# Substitutions in a minibinder against a Gluconobacter DUF6876 protein

The target was a DUF6876 domain-containing protein from Gluconobacter.

Target sequence: MSFTQSDLQQFTGTATWWRLPTGLLLTDGAKYVAENGGAWIIDLIESHQLNPKVKAEEMQFWTIRKHDDNTATATCTEGGKDGGEPVALTSQKILYTDLPVKEIRLYRVNDGEHVVLMLSTEY

Starting binder: NDDDDEILEEALEAAVEIVEELEDEGFDFDDDFDDEEFEYFAILLFLYLRIKLRQGRLKSRRKRKFYDYVKENYVSYGDFFEDDDGNFYYV

Structure prediction before any mutation:
Amino acid sequence: MSFTQSDLQQFTGTATWWRLPTGLLLTDGAKYVAENGGAWIIDLIESHQLNPKVKAEEMQFWTIRKHDDNTATATCTEGGKDGGEPVALTSQKILYTDLPVKEIRLYRVNDGEHVVLMLSTEY
Amino acid sequence: NDDDDEILEEALEAAVEIVEELEDEGFDFDDDFDDEEFEYFAILLFLYLRIKLRQGRLKSRRKRKFYDYVKENYVSYGDFFEDDDGNFYYV
Repeated sequence: MSFTQSDLQQFTGTATWWRLPTGLLLTDGAKYVAENGGAWIIDLIESHQLNPKVKAEEMQFWTIRKHDDNTATATCTEGGKDGGEPVALTSQKILYTDLPVKEIRLYRVNDGEHVVLMLSTEY
Repeated sequence: NDDDDEILEEALEAAVEIVEELEDEGFDFDDDFDDEEFEYFAILLFLYLRIKLRQGRLKSRRKRKFYDYVKENYVSYGDFFEDDDGNFYYV
């Protein structure tokens, strides 16, 4: 399986929501990533909701960055309060990935009624 | 029944072990995780373990039993599907 950044950029909104057992909703773009070898990304983001510092943020900015040695880093930041640079809430090292792109950005958005995980281009 | 109670007790013991591991990794759990959210909490722990399993890093027999328990009782690992009411799911 494989995809490109251009494939990801085609997702600019969603027609459908796909519900996880946790109640999280995936957009079409997030679903596409999960279907094409990135299901672990969804697992990783949701597992970090065990961390109160992450869970408390209603808008979470997730970056999955693949490195040249096929390791990766998943980082969650908040939206940059008090005019400063966004602060990393958590970071996790991934020991190996065959992710076909160097970076994926996702937003986990809780508006009080729904919690939705989307590609950054779908926001 | 008594067998279901024993399996649950073993799962709860495994959950404590996983929580302790997460605290060592820097997680700072709230004191008031209530019983109404136990299924949600268990599913989150399962997702944490599923990452370890995919990496070949889940070695504990107790944690594997917890993983299997949650998978069998709260999560059906599978593909995207549409239910009889037209709702779309990923499990």

Every structure and every effect on binding described here was computed, not measured in an experiment.

Step 1. F29→V + D85→N changed two binder loops. F29 had rested on target L50, while D85 had no stable partner. The pair was a predicted improvement and became the current lead. V29 only grazed target L50 and P52, and binder F27 left target L50 and N51, but binder D30 gained a backbone hydrogen bond with L50. The smaller valine may have let the backbones meet, though neither substitution was tested alone.

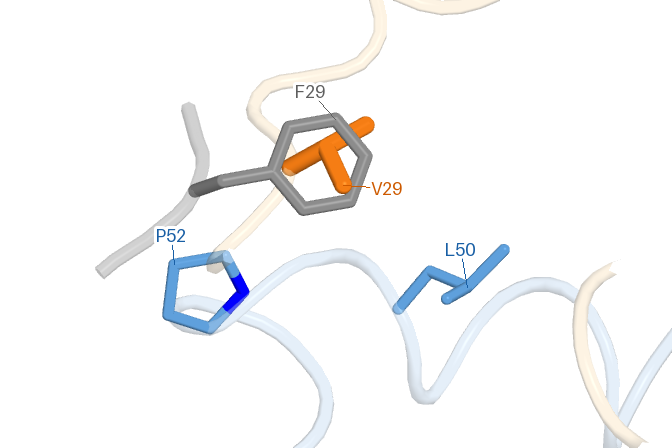
F29→V beside target L50 and P52, with the old side chain gray, the new one orange and target residues blue. The close-ups each come from a single predicted structure, whose polar contacts are dashed; only those that persist from model to model count as bonds in the text.

Step 2. D30→Q + Y40→A replaced the aspartate that met target L50 and P52 and a helix 2 tyrosine lying on target T22. Predicted affinity worsened sharply, and the pair was dropped. Q30 kept the aspartate's contacts, but A40 made none, and binder I43 came away from target P21 and T22. Loss of the ring therefore seemed the likelier cause.

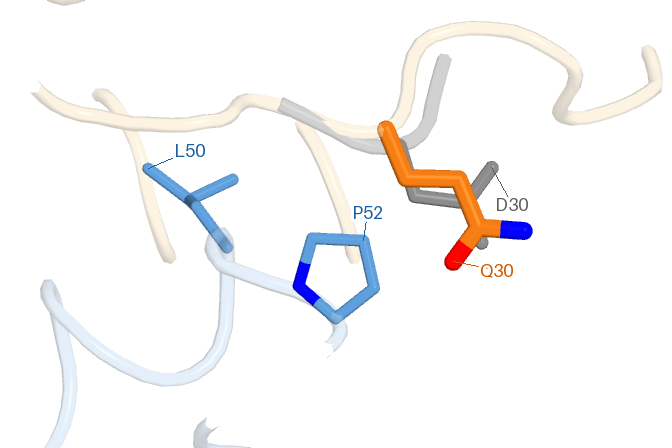
D30→Q beside target L50 and P52.

Step 3. Y40→P + R54→N + Y89→G replaced residues that had touched target T22, W40 (faintly) and R19, respectively. Per the model, the set probably impaired recognition, and it was not kept. None of the new residues held a contact, and the binder shifted on the target. Proline can disturb a helix and glycine can loosen a strand, so backbone effects may have added to the loss of side chains.

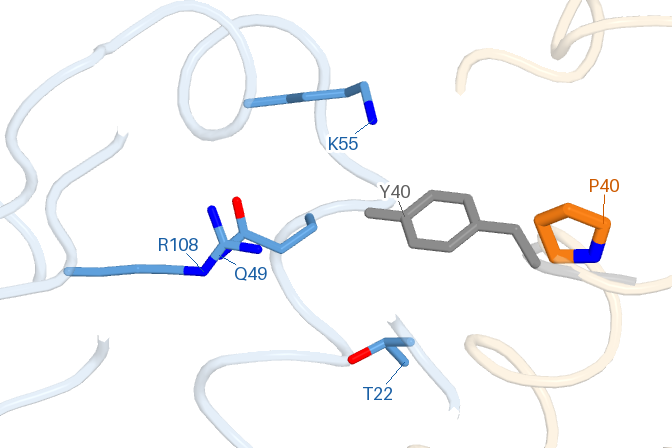
Y40→P with target T22, Q49, K55 and R108.

Step 4. D2→I altered a helix 1 residue with no lasting target contact. Computed affinity was neither gained nor lost, and the current lead stood. I2 found no partner either, as would be expected outside the interface.

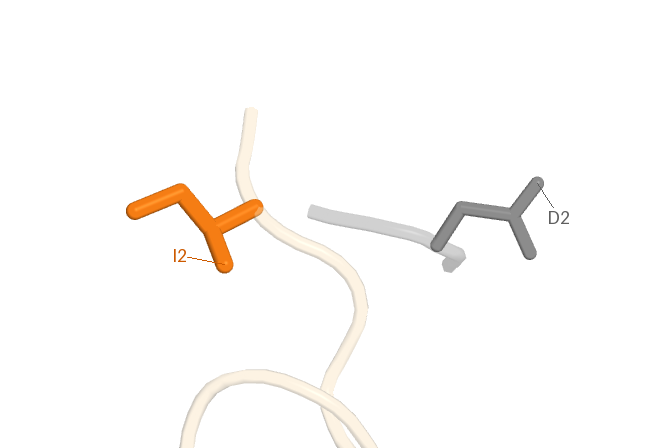
D2→I, with the old binder laid onto the new pose and no target residue near enough to draw.

Step 5. F27→L + D28→E + L47→N changed loop residues lying on target H48 and P52, and a helix 2 leucine against target D43 and E46. The predicted effect on binding was strongly negative, and the set was discarded. The binder could no longer be placed reliably, leaving no contacts to show which substitution was responsible.

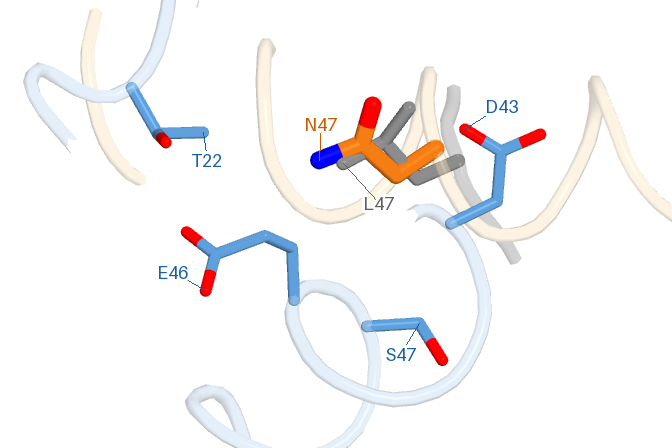
L47→N with target T22, D43, E46 and S47.

Step 6. Y74→F removed the hydroxyl from a helix 3 residue that brushed target P21. In the prediction it was a wash, and tyrosine stayed. F74 brushed P21 just as lightly, suggesting that the hydroxyl contributed little.

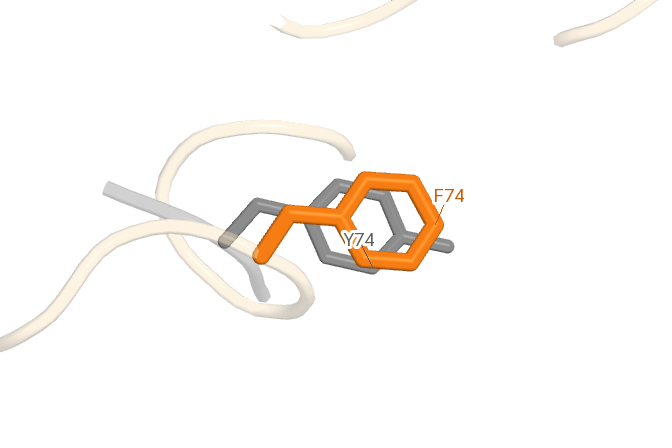
Y74→F, with no target residue near enough to draw.

Step 7. Y40→F + R50→K + R54→D all fell in helix 2. Y40 had rested on target T22, R50 had formed a salt bridge with target D43, and R54 had grazed target W40. Modelled affinity was maintained, and the current lead was unchanged. F40 still covered T22 and K50 kept the bridge, so a ring and a positive charge apparently sufficed. D54 put a like charge near D43 without an evident net cost.

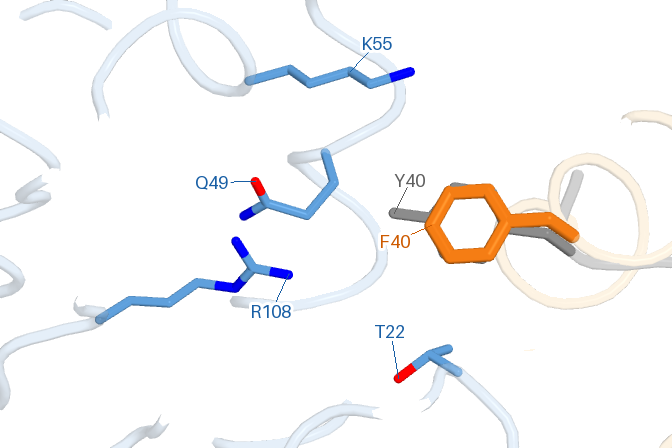
Y40→F with target T22, Q49, K55 and R108.

Step 8. Y90→R replaced a strand 2 residue that had hydrogen-bonded to the backbone of target R19 and lain on target L20 and L26. Per the model, it probably left recognition intact, but it was not adopted. The binder shifted, and R90 settled on target T16 and W18. These contacts may have offset those lost.

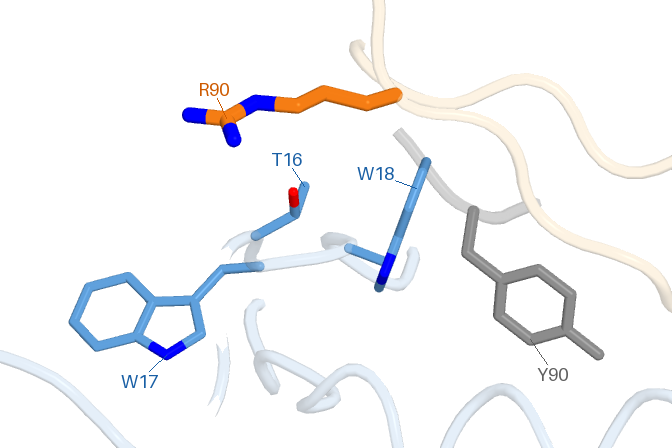
Y90→R with target T16, W17 and W18, the old binder laid onto the new pose.

Step 9. L44→A shortened a helix 2 leucine nestled among target E46, Q49 and L50. As a result, much of the predicted affinity was lost, and leucine stayed. No dependable complex emerged. Since this was the only change, the leucine's nonpolar bulk probably served as an anchor.

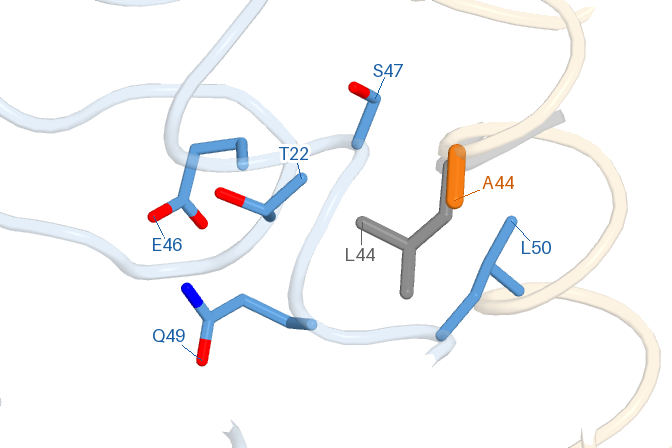
L44→A with target T22, E46, S47, Q49 and L50.

Step 10. D28→E + I43→L + L47→S changed the loop and helix 2. D28 had touched target P52, I43 target P21 and T22, and L47 target D43 and E46. The computed effect on binding was positive, and all three entered the current lead. E28 formed a salt bridge with target K53 and a backbone hydrogen bond with target N51, while L43 and S47 kept their predecessors' partners. Glutamate's extra reach may have helped, as may a small polar serine beside two acids, but their shares could not be separated.

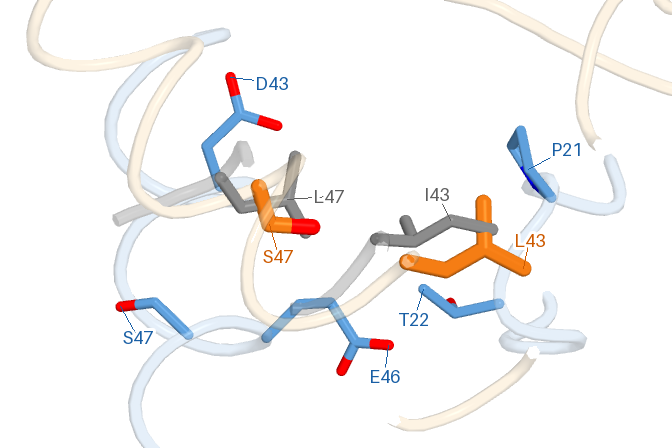
L47→S + I43→L with target P21, T22, D43, E46 and S47.

Step 11. R54→Y replaced an arginine that now touched target A39 and paired with target D43. It was likely a wash, by the prediction, and was not kept. Y54 lay against target W40 and hydrogen-bonded to it and to target T97, perhaps an even trade for the salt bridge.

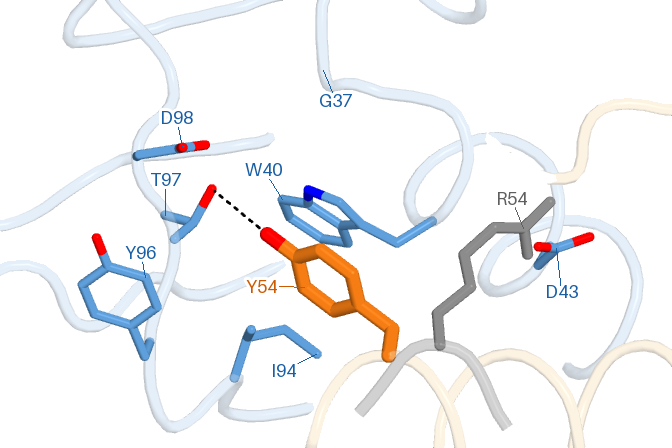
R54→Y with target residues including W40, D43 and T97.

Step 12. E28→D + Y40→F shortened the glutamate engaging target N51 and K53 and altered a tyrosine now only skimming target T22, Q49 and R108. Predicted affinity worsened, and the current lead stood. F40 rested on T22, but D28 lost both the salt bridge and the backbone bond. Because Y40→F had been tolerated within step 7, the shorter acid was the likelier cause.

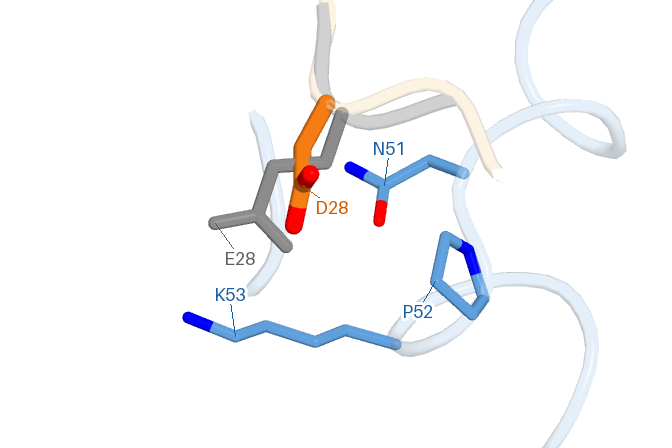
E28→D beside target N51, P52 and K53.

Step 13. L45→F enlarged a helix 2 residue seated on target L50. Per the model, it probably impaired recognition severely, and it was rejected. F45 hardly reached L50, the binder shifted, and binder E28 moved from target N51 and K53 to L50 and P52. The rigid ring presumably did not fit the leucine's space.

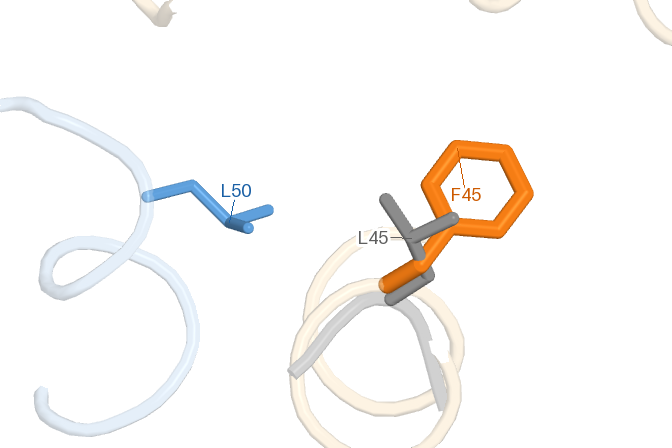
L45→F beside target L50.

Step 14. F27→N + L44→K replaced a ring on target H48 and the leucine on target Q49 and L50. Modelled affinity fell steeply as a result, and neither was kept. The binder had no trustworthy placement. A charge at the nonpolar anchor implied by step 9 could explain this, although F27→N may have contributed.

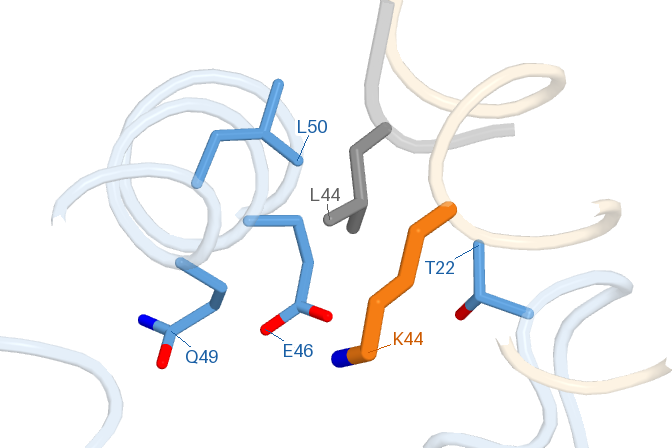
L44→K with target T22, E46, Q49 and L50.

Step 15. I7→D + F27→L + S47→L changed a helix 1 residue with no stable target partner, the ring on target H48, and the serine against target D43 and E46. The predicted effect on binding was negative, and the set was dropped. L47 kept the serine's partners, but L27 only skimmed target H48 and L50, and binder R50 no longer packed against D43. Looser loop packing was one plausible cause, though leucine beside the acids or a new charge in helix 1 could also have mattered.

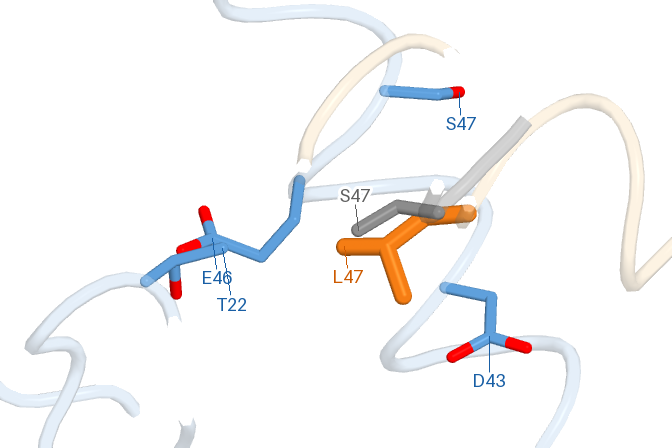
S47→L with target T22, D43, E46 and S47.

Step 16. F80→W enlarged a strand 1 ring that lay on target L20 and P21. It was a predicted improvement and joined the current lead. W80 spread across target W18, L20, L26, K31, A34 and E35 and made a backbone hydrogen bond with target R19. The broader indole probably filled this largely nonpolar patch better, outweighing the approach of binder E82 to the like-charged target D43.

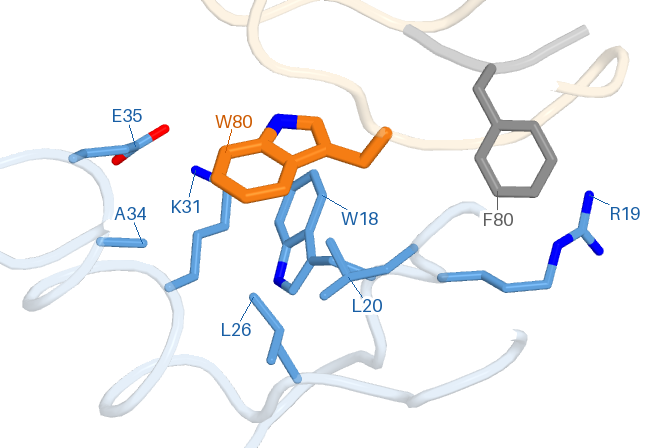
F80→W with target W18, R19, L20, L26, K31, A34 and E35, the old binder laid onto the new pose.

Step 17. F41→Q + F88→I removed a helix 2 ring from target L50 and a strand 2 ring from target A34 and E35. Computed affinity worsened, and both rings stayed. Q41 scarcely met L50, and I88 held no contact. Binder D79 lost its salt bridge with target R19, and binder W80 left target W18. A new bridge from binder E37 to target K55 apparently could not compensate.

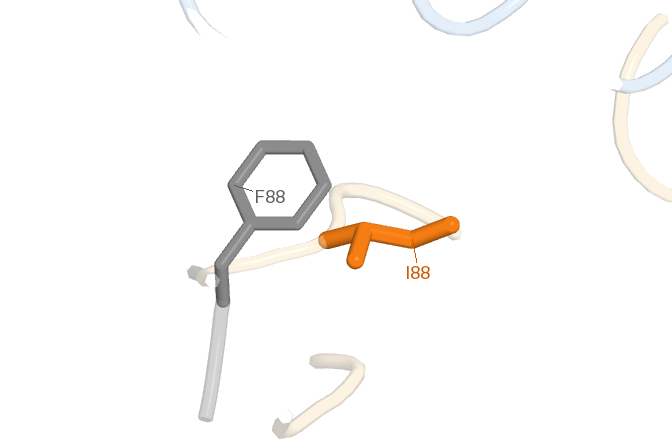
F88→I, with the old binder laid onto the new pose and no target residue near enough to draw.

Step 18. F27→L + F41→Q + F88→I repeated that pair and also replaced the ring resting on target S47 and H48. Per the model, recognition was probably greatly impaired, and the set was discarded. The losses of step 17 recurred, and L27 touched only H48. The deeper drop suggested that the F27 ring mattered, at least with the other two gone.

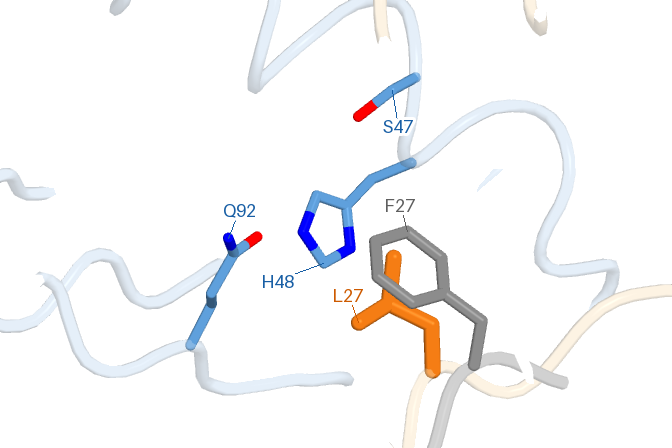
F27→L with target S47, H48 and Q92.

Step 19. F88→I alone replaced the ring on target A34 and E35. Predicted affinity was lost as a result, and the current lead stood. I88 had no stable partner, binder D79 and W80 lost their bonds to target R19, and W80 left target K31. F88 therefore seemed to brace the neighboring strand as well as touch the target. Its loss could account for step 17, leaving the cost of F41→Q uncertain.

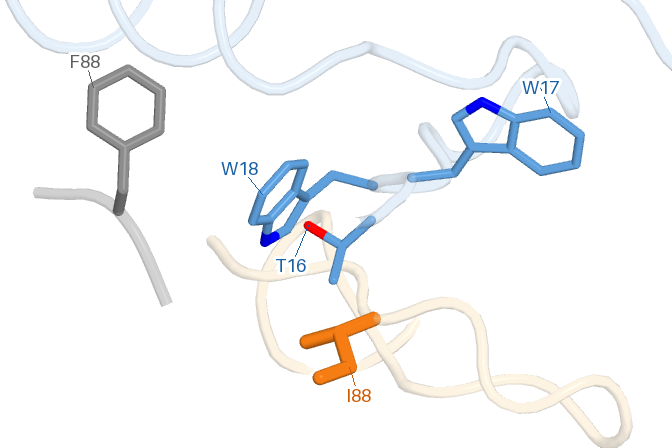
F88→I with target T16, W17 and W18, the old binder laid onto the new pose.

The best design was the lead from step 16, carrying D28→E + F29→V + I43→L + L47→S + F80→W + D85→N. It was predicted to bind far better than the start, with a confidently modelled interface.

Final binder: NDDDDEILEEALEAAVEIVEELEDEGFEVDDDFDDEEFEYFALLLFSYLRIKLRQGRLKSRRKRKFYDYVKENYVSYGDWFEDDNGNFYYV

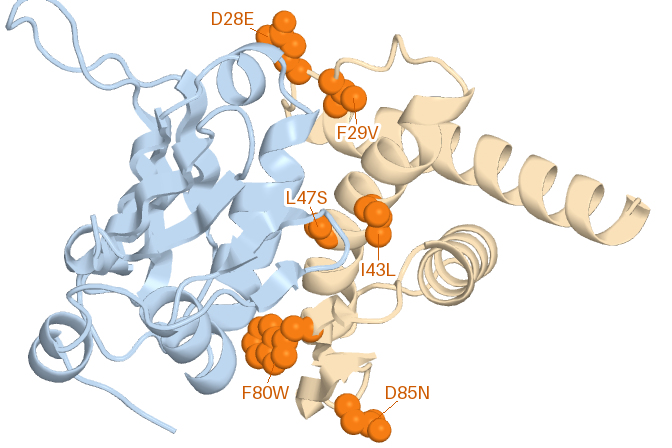
The whole final complex, with the target pale blue, the binder pale orange and side chains that differ from the start as orange spheres.

The predictions favored a close nonpolar fit around target L50, supplied by binder V29, F41, L44 and L45. In the adjoining loop they favored a ring at binder position 27 against target H48, a backbone bond from position 30 to target L50, and a glutamate at 28 long enough to reach target K53. That evidence came from combined substitutions, as did the support for a ring at binder 40, leucine at 43 and serine at 47. On the strands, single substitutions supported large aromatics, with binder W80 over the patch around target W18, L20 and L26, and binder F88 on target A34 and E35.

Binder positions 2, 54, 74 and 90 each tolerated a substitution, and either arginine or lysine at 50 could pair with target D43. The predictions argued most clearly against shrinking binder L44 to alanine, enlarging L45 to phenylalanine or trading F88 for isoleucine. Less directly, they disfavored a charge at binder 44, a shorter acid at 28, and removal of the rings at 27 and 40.